Tuning a nanobody against the strands of YceI

The surface this nanobody covered was made mostly of beta strands, with a short helical stretch and some loop nearby. Tyrosines and aliphatic side chains lay among a scattering of acids and lysines. The surface belongs to the polyisoprenoid-binding protein YceI from Ohtaekwangia, and the sequence used may be a single domain of it.

The target: MKKSSLLEISVSDSRNSSIGFTLDRNMGEALTGTFVDFDATMLLLEADLSTAVLKMAIYTDSVKAKDVWLERRFKGSTCFRVNEYRTITFQSTDWEKISNNEYLLYGKFCLCGIYKYVVFEITDHGTTMDADGKTKLLKLEFKGNIKRFDFNIARGISSWDISEDIELHGIMAFKTEVSTADARHSRIEADHLFHEGYL

The starting nanobody: QVQLVESGGGLVRTGGSLRLSCAASGSIFRILSMKWYRQAPGLQREWIATILPKGIINYASSVEGRFTGSRENEETVYLYLNNLEPEDTAVYYCEVTGIRTRKNYWGQGTQVTVSS

In silico complex, binder last:
């Protein structure tokens, strides 16, 4: 029996996306930041999120904070070292469906040149049409946690002063594309992207 | 109510081994992670390992290669402590984090003492 599959390639829409992080403090206001430049690509079969392969690169020098001093600290030698480590990367390895709109997303996370496996809680907010009426937008809310000491971030600062946990959070919007070519043609295009390292 | 019980601590000689366990009881929600910490007298609590679903385990560098975590089921994890040294003497704690609730639950700990 011949089985035909619709293969979709989706790319991040930074205008409708946000990537943030939070470090709590025992005394005082939490330290927060965002990354405004990033690229993500997602490959799906039959519009089924549980089949997805996701790759992401976050450009570390795009970090923003509430003031220039905190922003410089995030970019500097005690944190992201943006001149040395230009990207934070994520490559998905598996999905687990929890409910109709909730998933666990597993993958390899690289920060400051150090790889660790992580898990994100994903809420699928569904697909809407972009303002142009032609492009489908899939919005996924994510929440995750990493240990800053694993990545040599602010190791000289006690976990009592600044939490060892970095909370990762945000919304990723993906522009959903539907190929008009047959399944073989669409698969060849996706394989090309994988071989070029975008996926 | 959710209760966590750590067990398996005790007195061992240098180079010995122990298996610690952490069991959640009364739990009715999905568990995201089970973490091991330790605290020696006069020191801050130290993270040791995080046990995630699907057999994914992250270790602190201080114990990698000597300690091995495993998950028996959703509510029970183990920590195998091998090649123990006096510096491993501490109370070992388990922390559980549930999906959605973000509520952390802690046990009372189990004492590990490593003699020379």
């Amino acid at each position: 029996m011949k089985k035909s599959s619709l293969l979709e390639i989706s790319v991040s829409d930074s205008r409708n996306s946000s990537i943030g992080f939070t470090l709590d403090r025992n005394m005082g206001e939490a330290l927060t930041g965002t990354f405004v430049d990033f690229d993500a690509t997602m490959l799906l079969l039959e519009a089924d999120l549980s089949t997805a392969v996701l790759k992401m690169a976050i450009y570390t020098d795009s970090v923003k904070a509430k003031d220039v001093w905190l922003e410089r600290r995030f970019k500097g030698s005690t944190c992201f070292r943006v001149n040395e480590y230009r990207t934070i990367t994520f490559q998905s390895t598996d999905w687990e469906k929890i409910s109709n709109n909730e998933y666990l997303l597993y993958g390899k996370f690289c920060l400051c040149g150090i790889y660790k496996y992580v898990v994100f809680e994903i809420t699928d907010h569904g697909t809407t049409m972009d303002a142009d009426g032609k492009t489908k937008l899939l919005k996924l809310e994510f929440k995750g946690n990493i240990k800053r000491f694993d990545f040599n971030i602010a190791r000289g600062i006690s976990s009592w002063d600044i939490s060892e946990d970095i909370e990762l959070h945000g919304i990723m919007a993906f522009k959903t594309e539907v190929s008009t070519a047959d399944a073989r043609h669409s698969r060849i295009e996706a394989d090309h992207l994988f071989h070029e390292g975008y996926l | 109510q959710v209760q966590l019980v750590e067990s398996g601590g005790g007195l061992v000689r240098t180079g010995g081994s122990l298996r610690l366990s952490c069991a959640a009881s009364g739990s009715i929600f999905r568990i995201l992670s089970m973490k091991w910490y330790r605290q020696a007298p006069g020191l801050q609590r130290e993270w040791i390992a995080t046990i995630l679903p699907k057999g994914i385990i992250n270790y602190a560098s201080s114990v990698e290669g000597r300690f091995t975590g495993s998950r028996e089921n959703e509510e029970t994890v183990y920590l195998y402590l091998n090649n123990l040294e006096p510096e491993d003497t501490a109370v070992y704690y388990c922390e559980v984090t549930g999906i959605r609730t973000r509520k952390n639950y802690w046990g009372q700990g189990t004492q590990v003492t490593v003699s020379s």

All structures and changes in binding here were computed, not measured. Residues are numbered straight along each chain, with no antibody numbering scheme. Each mutant was built on the best design up to that point, called the parent, and compared with it.

In the starting model, the binder's CDR1 set L32 against target L104, V119 and E121, while CDR2 lay over target Y106 and Y117. CDR3 reached target I98, E102 and E121, and framework residues met the region around target K147 and D150.

The first mutant carried N58->G in CDR2, and its predicted affinity decreased. The binder's N58 had made a hydrogen bond to the backbone of target Y117. The mutant could not be placed reliably on the target, so its contacts are unknown. Glycine has no side chain to make that bond and also loosens the backbone, either of which might have hurt.

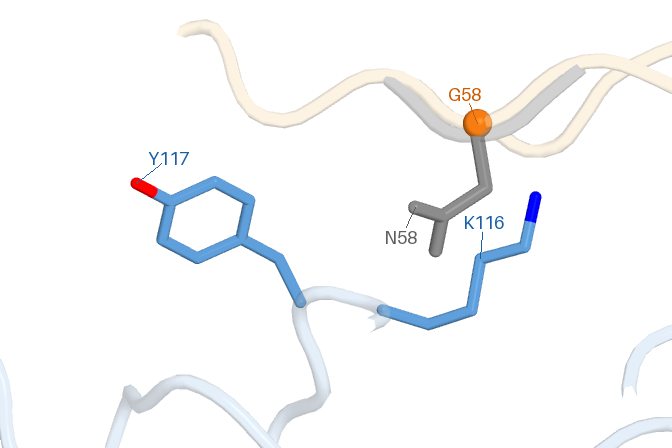
N58->G near target K116 and Y117, with the old side chain in gray, the new one in orange and the target's residues in blue. In every panel, a dashed line is a polar contact in that particular model; the discussion ignores those that don't recur across predictions.

The effect of N58->Y on predicted binding was negative. This mutant also lacked a dependable pose. Tyrosine can form hydrogen bonds, but its hydroxyl sits at the far end of a large ring, probably out of position for the target backbone that asparagine had reached.

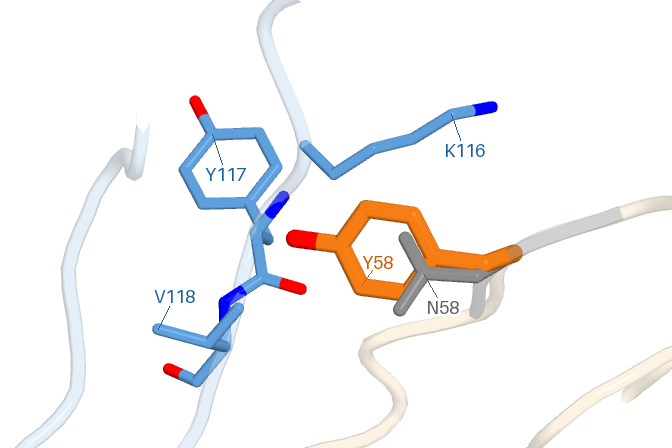
N58->Y beside target K116, Y117 and V118.

With N58->D, the nanobody looked like a better binder than the parent in the prediction. Aspartate kept the hydrogen bond to the backbone of target Y117 and also packed against that residue. Elsewhere, binder Y37 gained packing and a hydrogen bond with target D150, and binder Q44 bonded to target R155, while binder I99 lost touch with target I98. Aspartate is nearly the same shape as asparagine, and its charged oxygens are strong hydrogen bond acceptors, so this position seemed to suit a short polar side chain. The mutant became the parent.

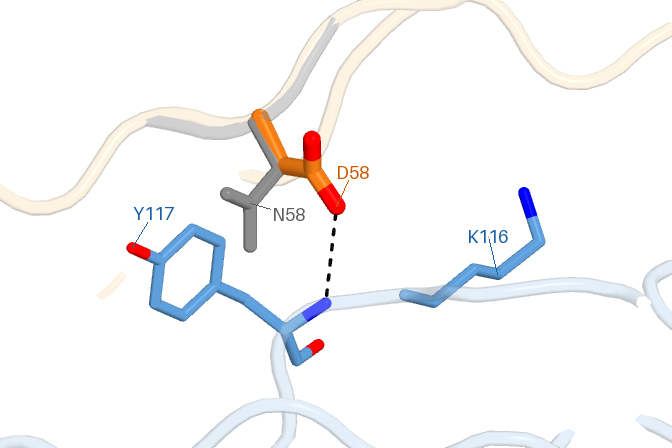
N58->D beside target K116 and Y117.

The I99->L mutant, changed in CDR3, showed much better predicted binding. Isoleucine had rested on target L104, whereas leucine lay against target I98 and E121. Binder K35 also gained a salt bridge to target D150, and binder R102 stopped packing on target K143. The two side chains are isomers, but leucine branches one carbon farther from the backbone, which may have let it settle better between these target residues. This swap was carried forward too.

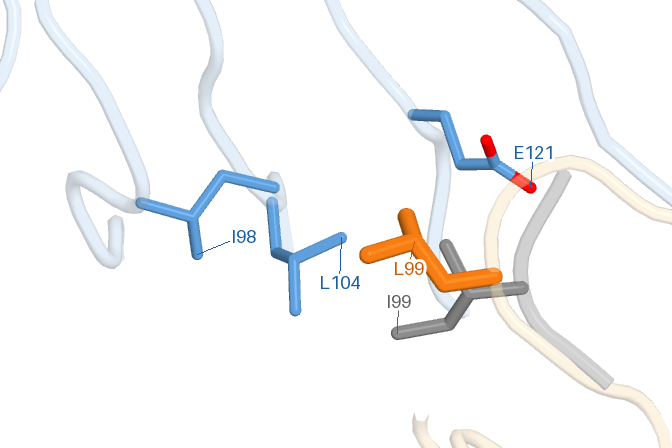
I99->L among target I98, L104 and E121.

Next door, the predicted outcome for R100->G, set against the parent, was a loss. The binder's arginine had formed a salt bridge with target E102, and its backbone had made a hydrogen bond to target E121. Glycine kept the backbone bond but gave up the salt bridge, a likely reason for the decline.

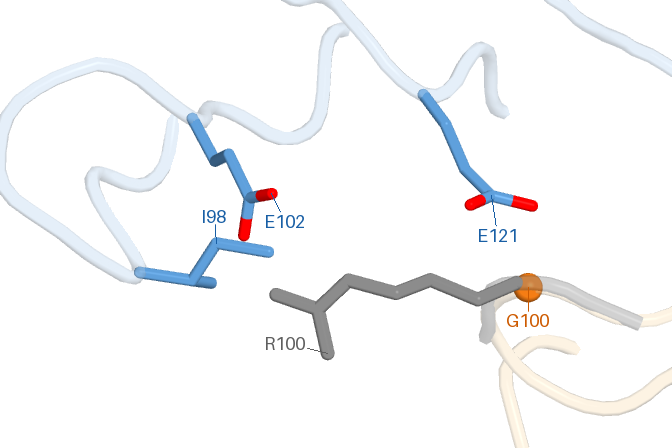
R100->G with target I98, E102 and E121.

After L32->I in CDR1, predicted affinity was about maintained. Isoleucine packed on target L104, V119 and E121, just as leucine had. In this parent, the largely greasy patch apparently accepted either shape. With no clear advantage to the swap, leucine stayed.

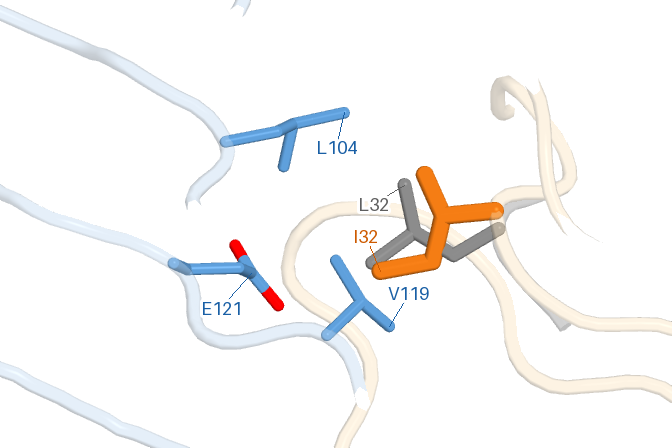
L32->I against target L104, V119 and E121.

The effect of K35->F in CDR1 on computed binding was strongly negative. The binder's lysine had been paired with target D150, and the mutant had no pose that could be trusted. Phenylalanine removed the charge and brought a rigid, nonpolar ring to a polar area near target K147 and D150. Either the lost pairing or the added bulk could have been responsible.

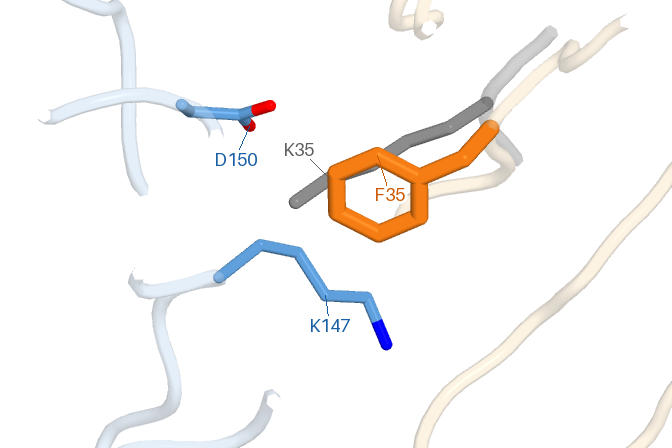
K35->F near target K147 and D150.

Back in CDR2, the L52->F mutant was predicted to be a far worse binder than the parent. Leucine had nestled against target Y106, Y117 and V118. An aromatic ring might seem a natural partner for tyrosines, but no convincing complex emerged. The space was plausibly too tight for a larger, flatter side chain.

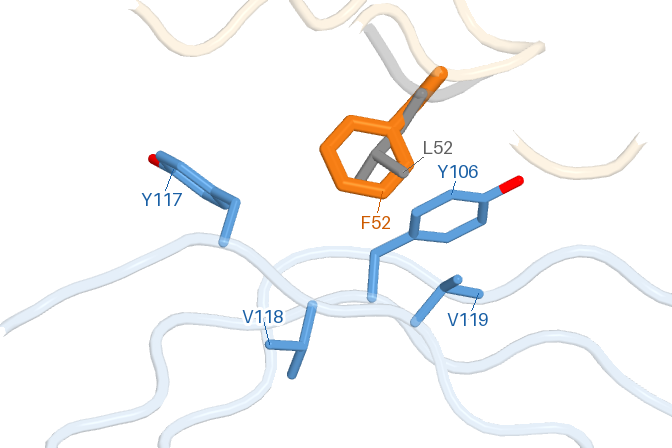
L52->F beside target Y106, Y117, V118 and V119.

The mutant combining L52->Y with R100->K showed much poorer predicted binding. Its placement was uncertain, so there was no telling what became of the leucine's packing or the arginine's salt bridge to target E102. Lysine at least preserves the positive charge, and the phenylalanine result made the ring at binder position 52 the likelier culprit, but neither swap was tested alone.

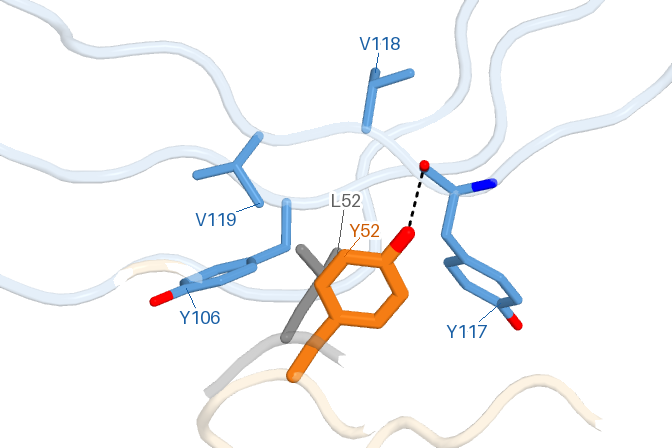
L52->Y beside target Y106, Y117, V118 and V119.

For T101->S together with N104->S, both in CDR3, the predicted outcome was a wash. Binder T101 had made no consistent contact, and its replacement only grazed target E121. At binder position 104, a hydrogen bond to target D165 gave way to one with target K147. Trading one polar partner for another may have left little net change. The pair was not kept.

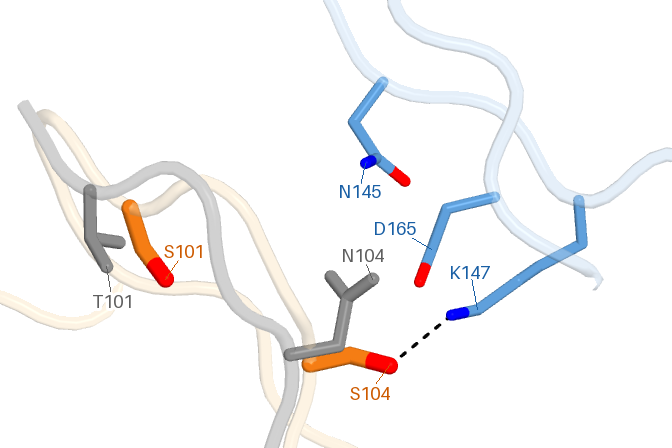
N104->S and T101->S, shown with target N145, K147 and D165.

When G98->L was combined with R100->G in CDR3, predicted affinity increased. Binder L98 merely brushed target E121, as the glycine had, and position 100 again lost its salt bridge while keeping its backbone bond. Binder R102 now formed a salt bridge with target E121 and packed on target K143, despite sharing that lysine's charge. Binder K35 lost its bridge to target D150, so that pairing was evidently dispensable here.

Since R100->G alone had hurt this same parent, the comparison pointed to L98 as the helpful change, at least alongside G100. Its own contacts did not explain the gain, though replacing a flexible glycine may have steadied the loop and repositioned R102. Both swaps passed into the new parent.

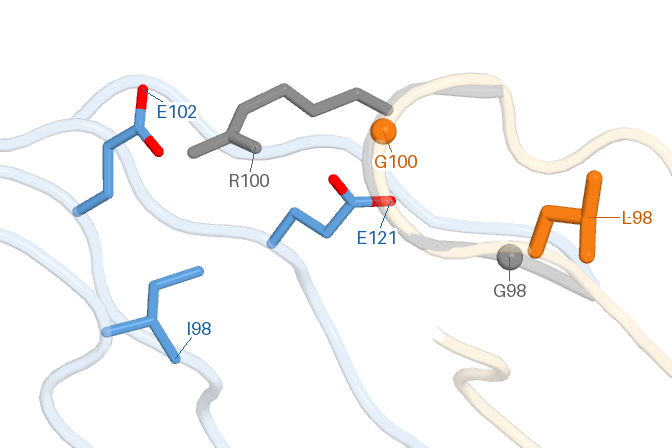
R100->G and G98->L, shown with target I98, E102 and E121.

L32->I was then tried on this parent, and its effect on predicted binding was negative. Leucine had been touching target L104 and V119. Isoleucine kept those contacts and added target E121, while binder K54 gained packing on target E96 and binder N104 a hydrogen bond to target N145. These contacts did not account for the drop. A swap that was neutral in one background proved costly in another, even with more contacts on show.

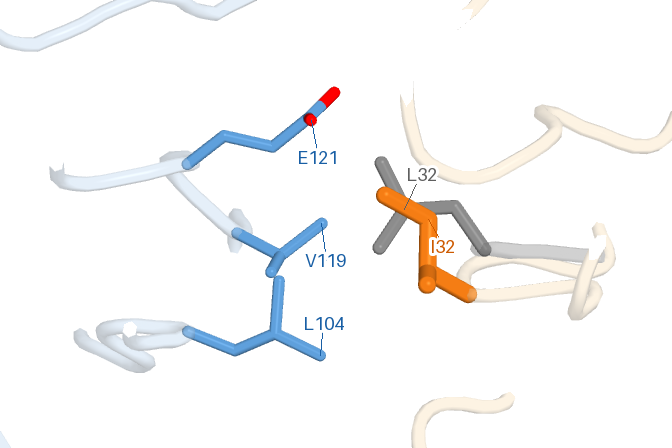
L32->I in the later parent, with target L104, V119 and E121.

The L52->P mutant looked, by computation, like a far worse binder than the parent. Leucine had been packed against target Y106 and Y117, and with proline the nanobody found no well-defined position. Proline is shorter and constrains the backbone, and here it sat directly before the binder's P53. Taken with the aromatic swaps, this suggested that the site depended on leucine's particular size and shape.

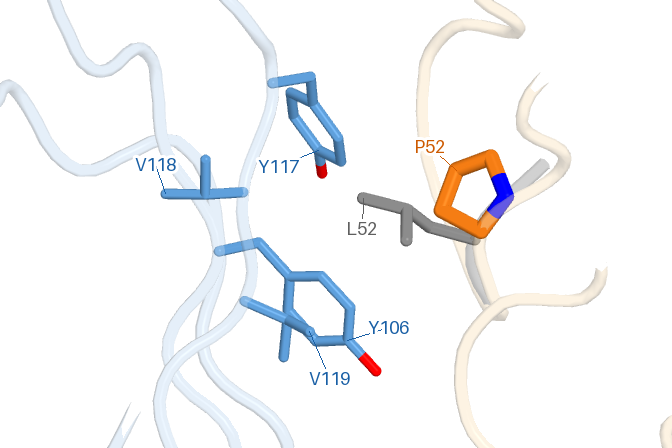
L52->P beside target Y106, Y117, V118 and V119.

One residue along, P53->L showed much poorer predicted binding. Leucine still packed on target Y106, as proline had, and binder L32 picked up a contact with target E121, so the contacts offered no explanation. Proline's ring may have been holding CDR2 in a shape that suited the target.

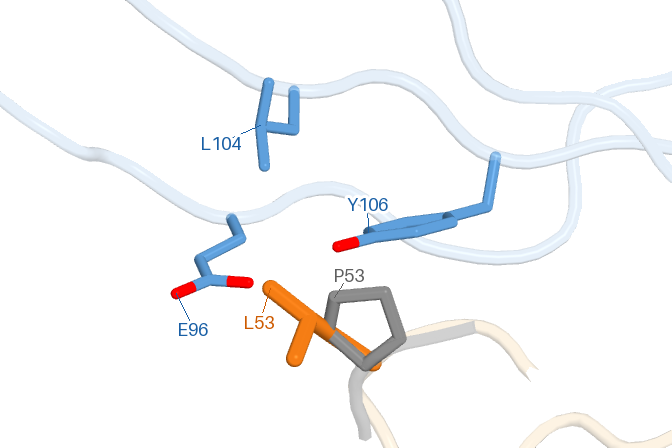
P53->L with target E96, L104 and Y106.

The predicted outcome for G100->Y with N104->S was a gain over the parent. Binder Y100 kept the backbone bond to target E121 and reached target E102, both packing against it and forming a hydrogen bond. Binder S104 retained the asparagine's bond to target K147 but dropped the one to target D165. Binder L32 and R102 both gained packing on target E121. Tyrosine offers a broad ring and a hydroxyl donor to a glutamate that glycine could not reach, which makes it an appealing explanation, but the two swaps were not separated. Both were kept.

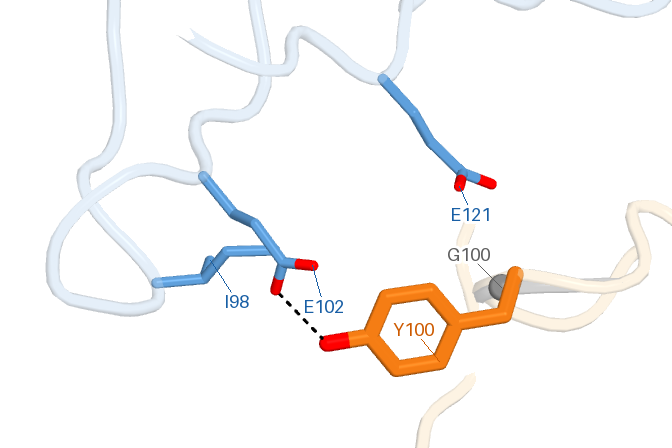
G100->Y with target I98, E102 and E121.

That mutant was the best design of the run. It differed from the start by N58->D, G98->L, I99->L, R100->Y and N104->S, and it was predicted to bind far better, with a confidently modelled interface.

The final nanobody: QVQLVESGGGLVRTGGSLRLSCAASGSIFRILSMKWYRQAPGLQREWIATILPKGIIDYASSVEGRFTGSRENEETVYLYLNNLEPEDTAVYYCEVTLLYTRKSYWGQGTQVTVSS

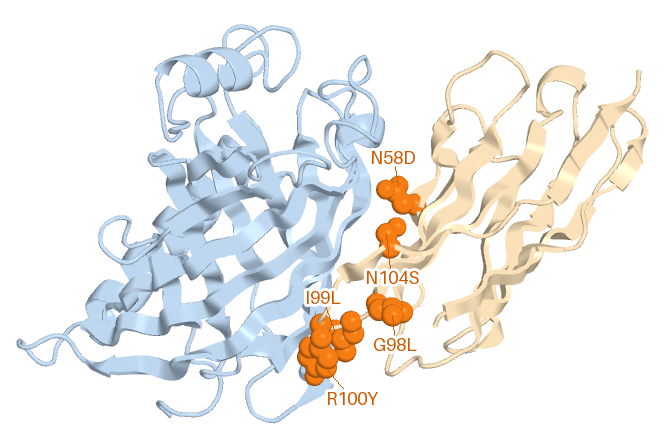
The whole final complex, with the target in pale blue, the binder in pale orange and the side chains that differ from the start as orange spheres.

Against this target, the predictions favor a closely fitted CDR2 over target Y106 and Y117, with leucine at binder position 52, proline at 53 and a short acceptor, best of all aspartate, at 58. They favor leucine at binder 32 on target L104 and V119, and leucine at binder 99 against target I98 and E121. The best CDR3 also had leucine at 98, a side chain at 100 able to bond with target E102, and R102 paired with target E121 and E167. Around this core, the final model matched binder R30 with target E96, binder R45 with target E164, binder E95 with target K147 and binder Y37 with target D150, though no swap tested those positions.

The predictions argue against aromatic rings or proline at binder 52, leucine at 53, glycine or tyrosine at 58, and phenylalanine at 35. They also discourage isoleucine at 32, which never helped, and stripping the side chain from position 100 without a compensating change in the loop.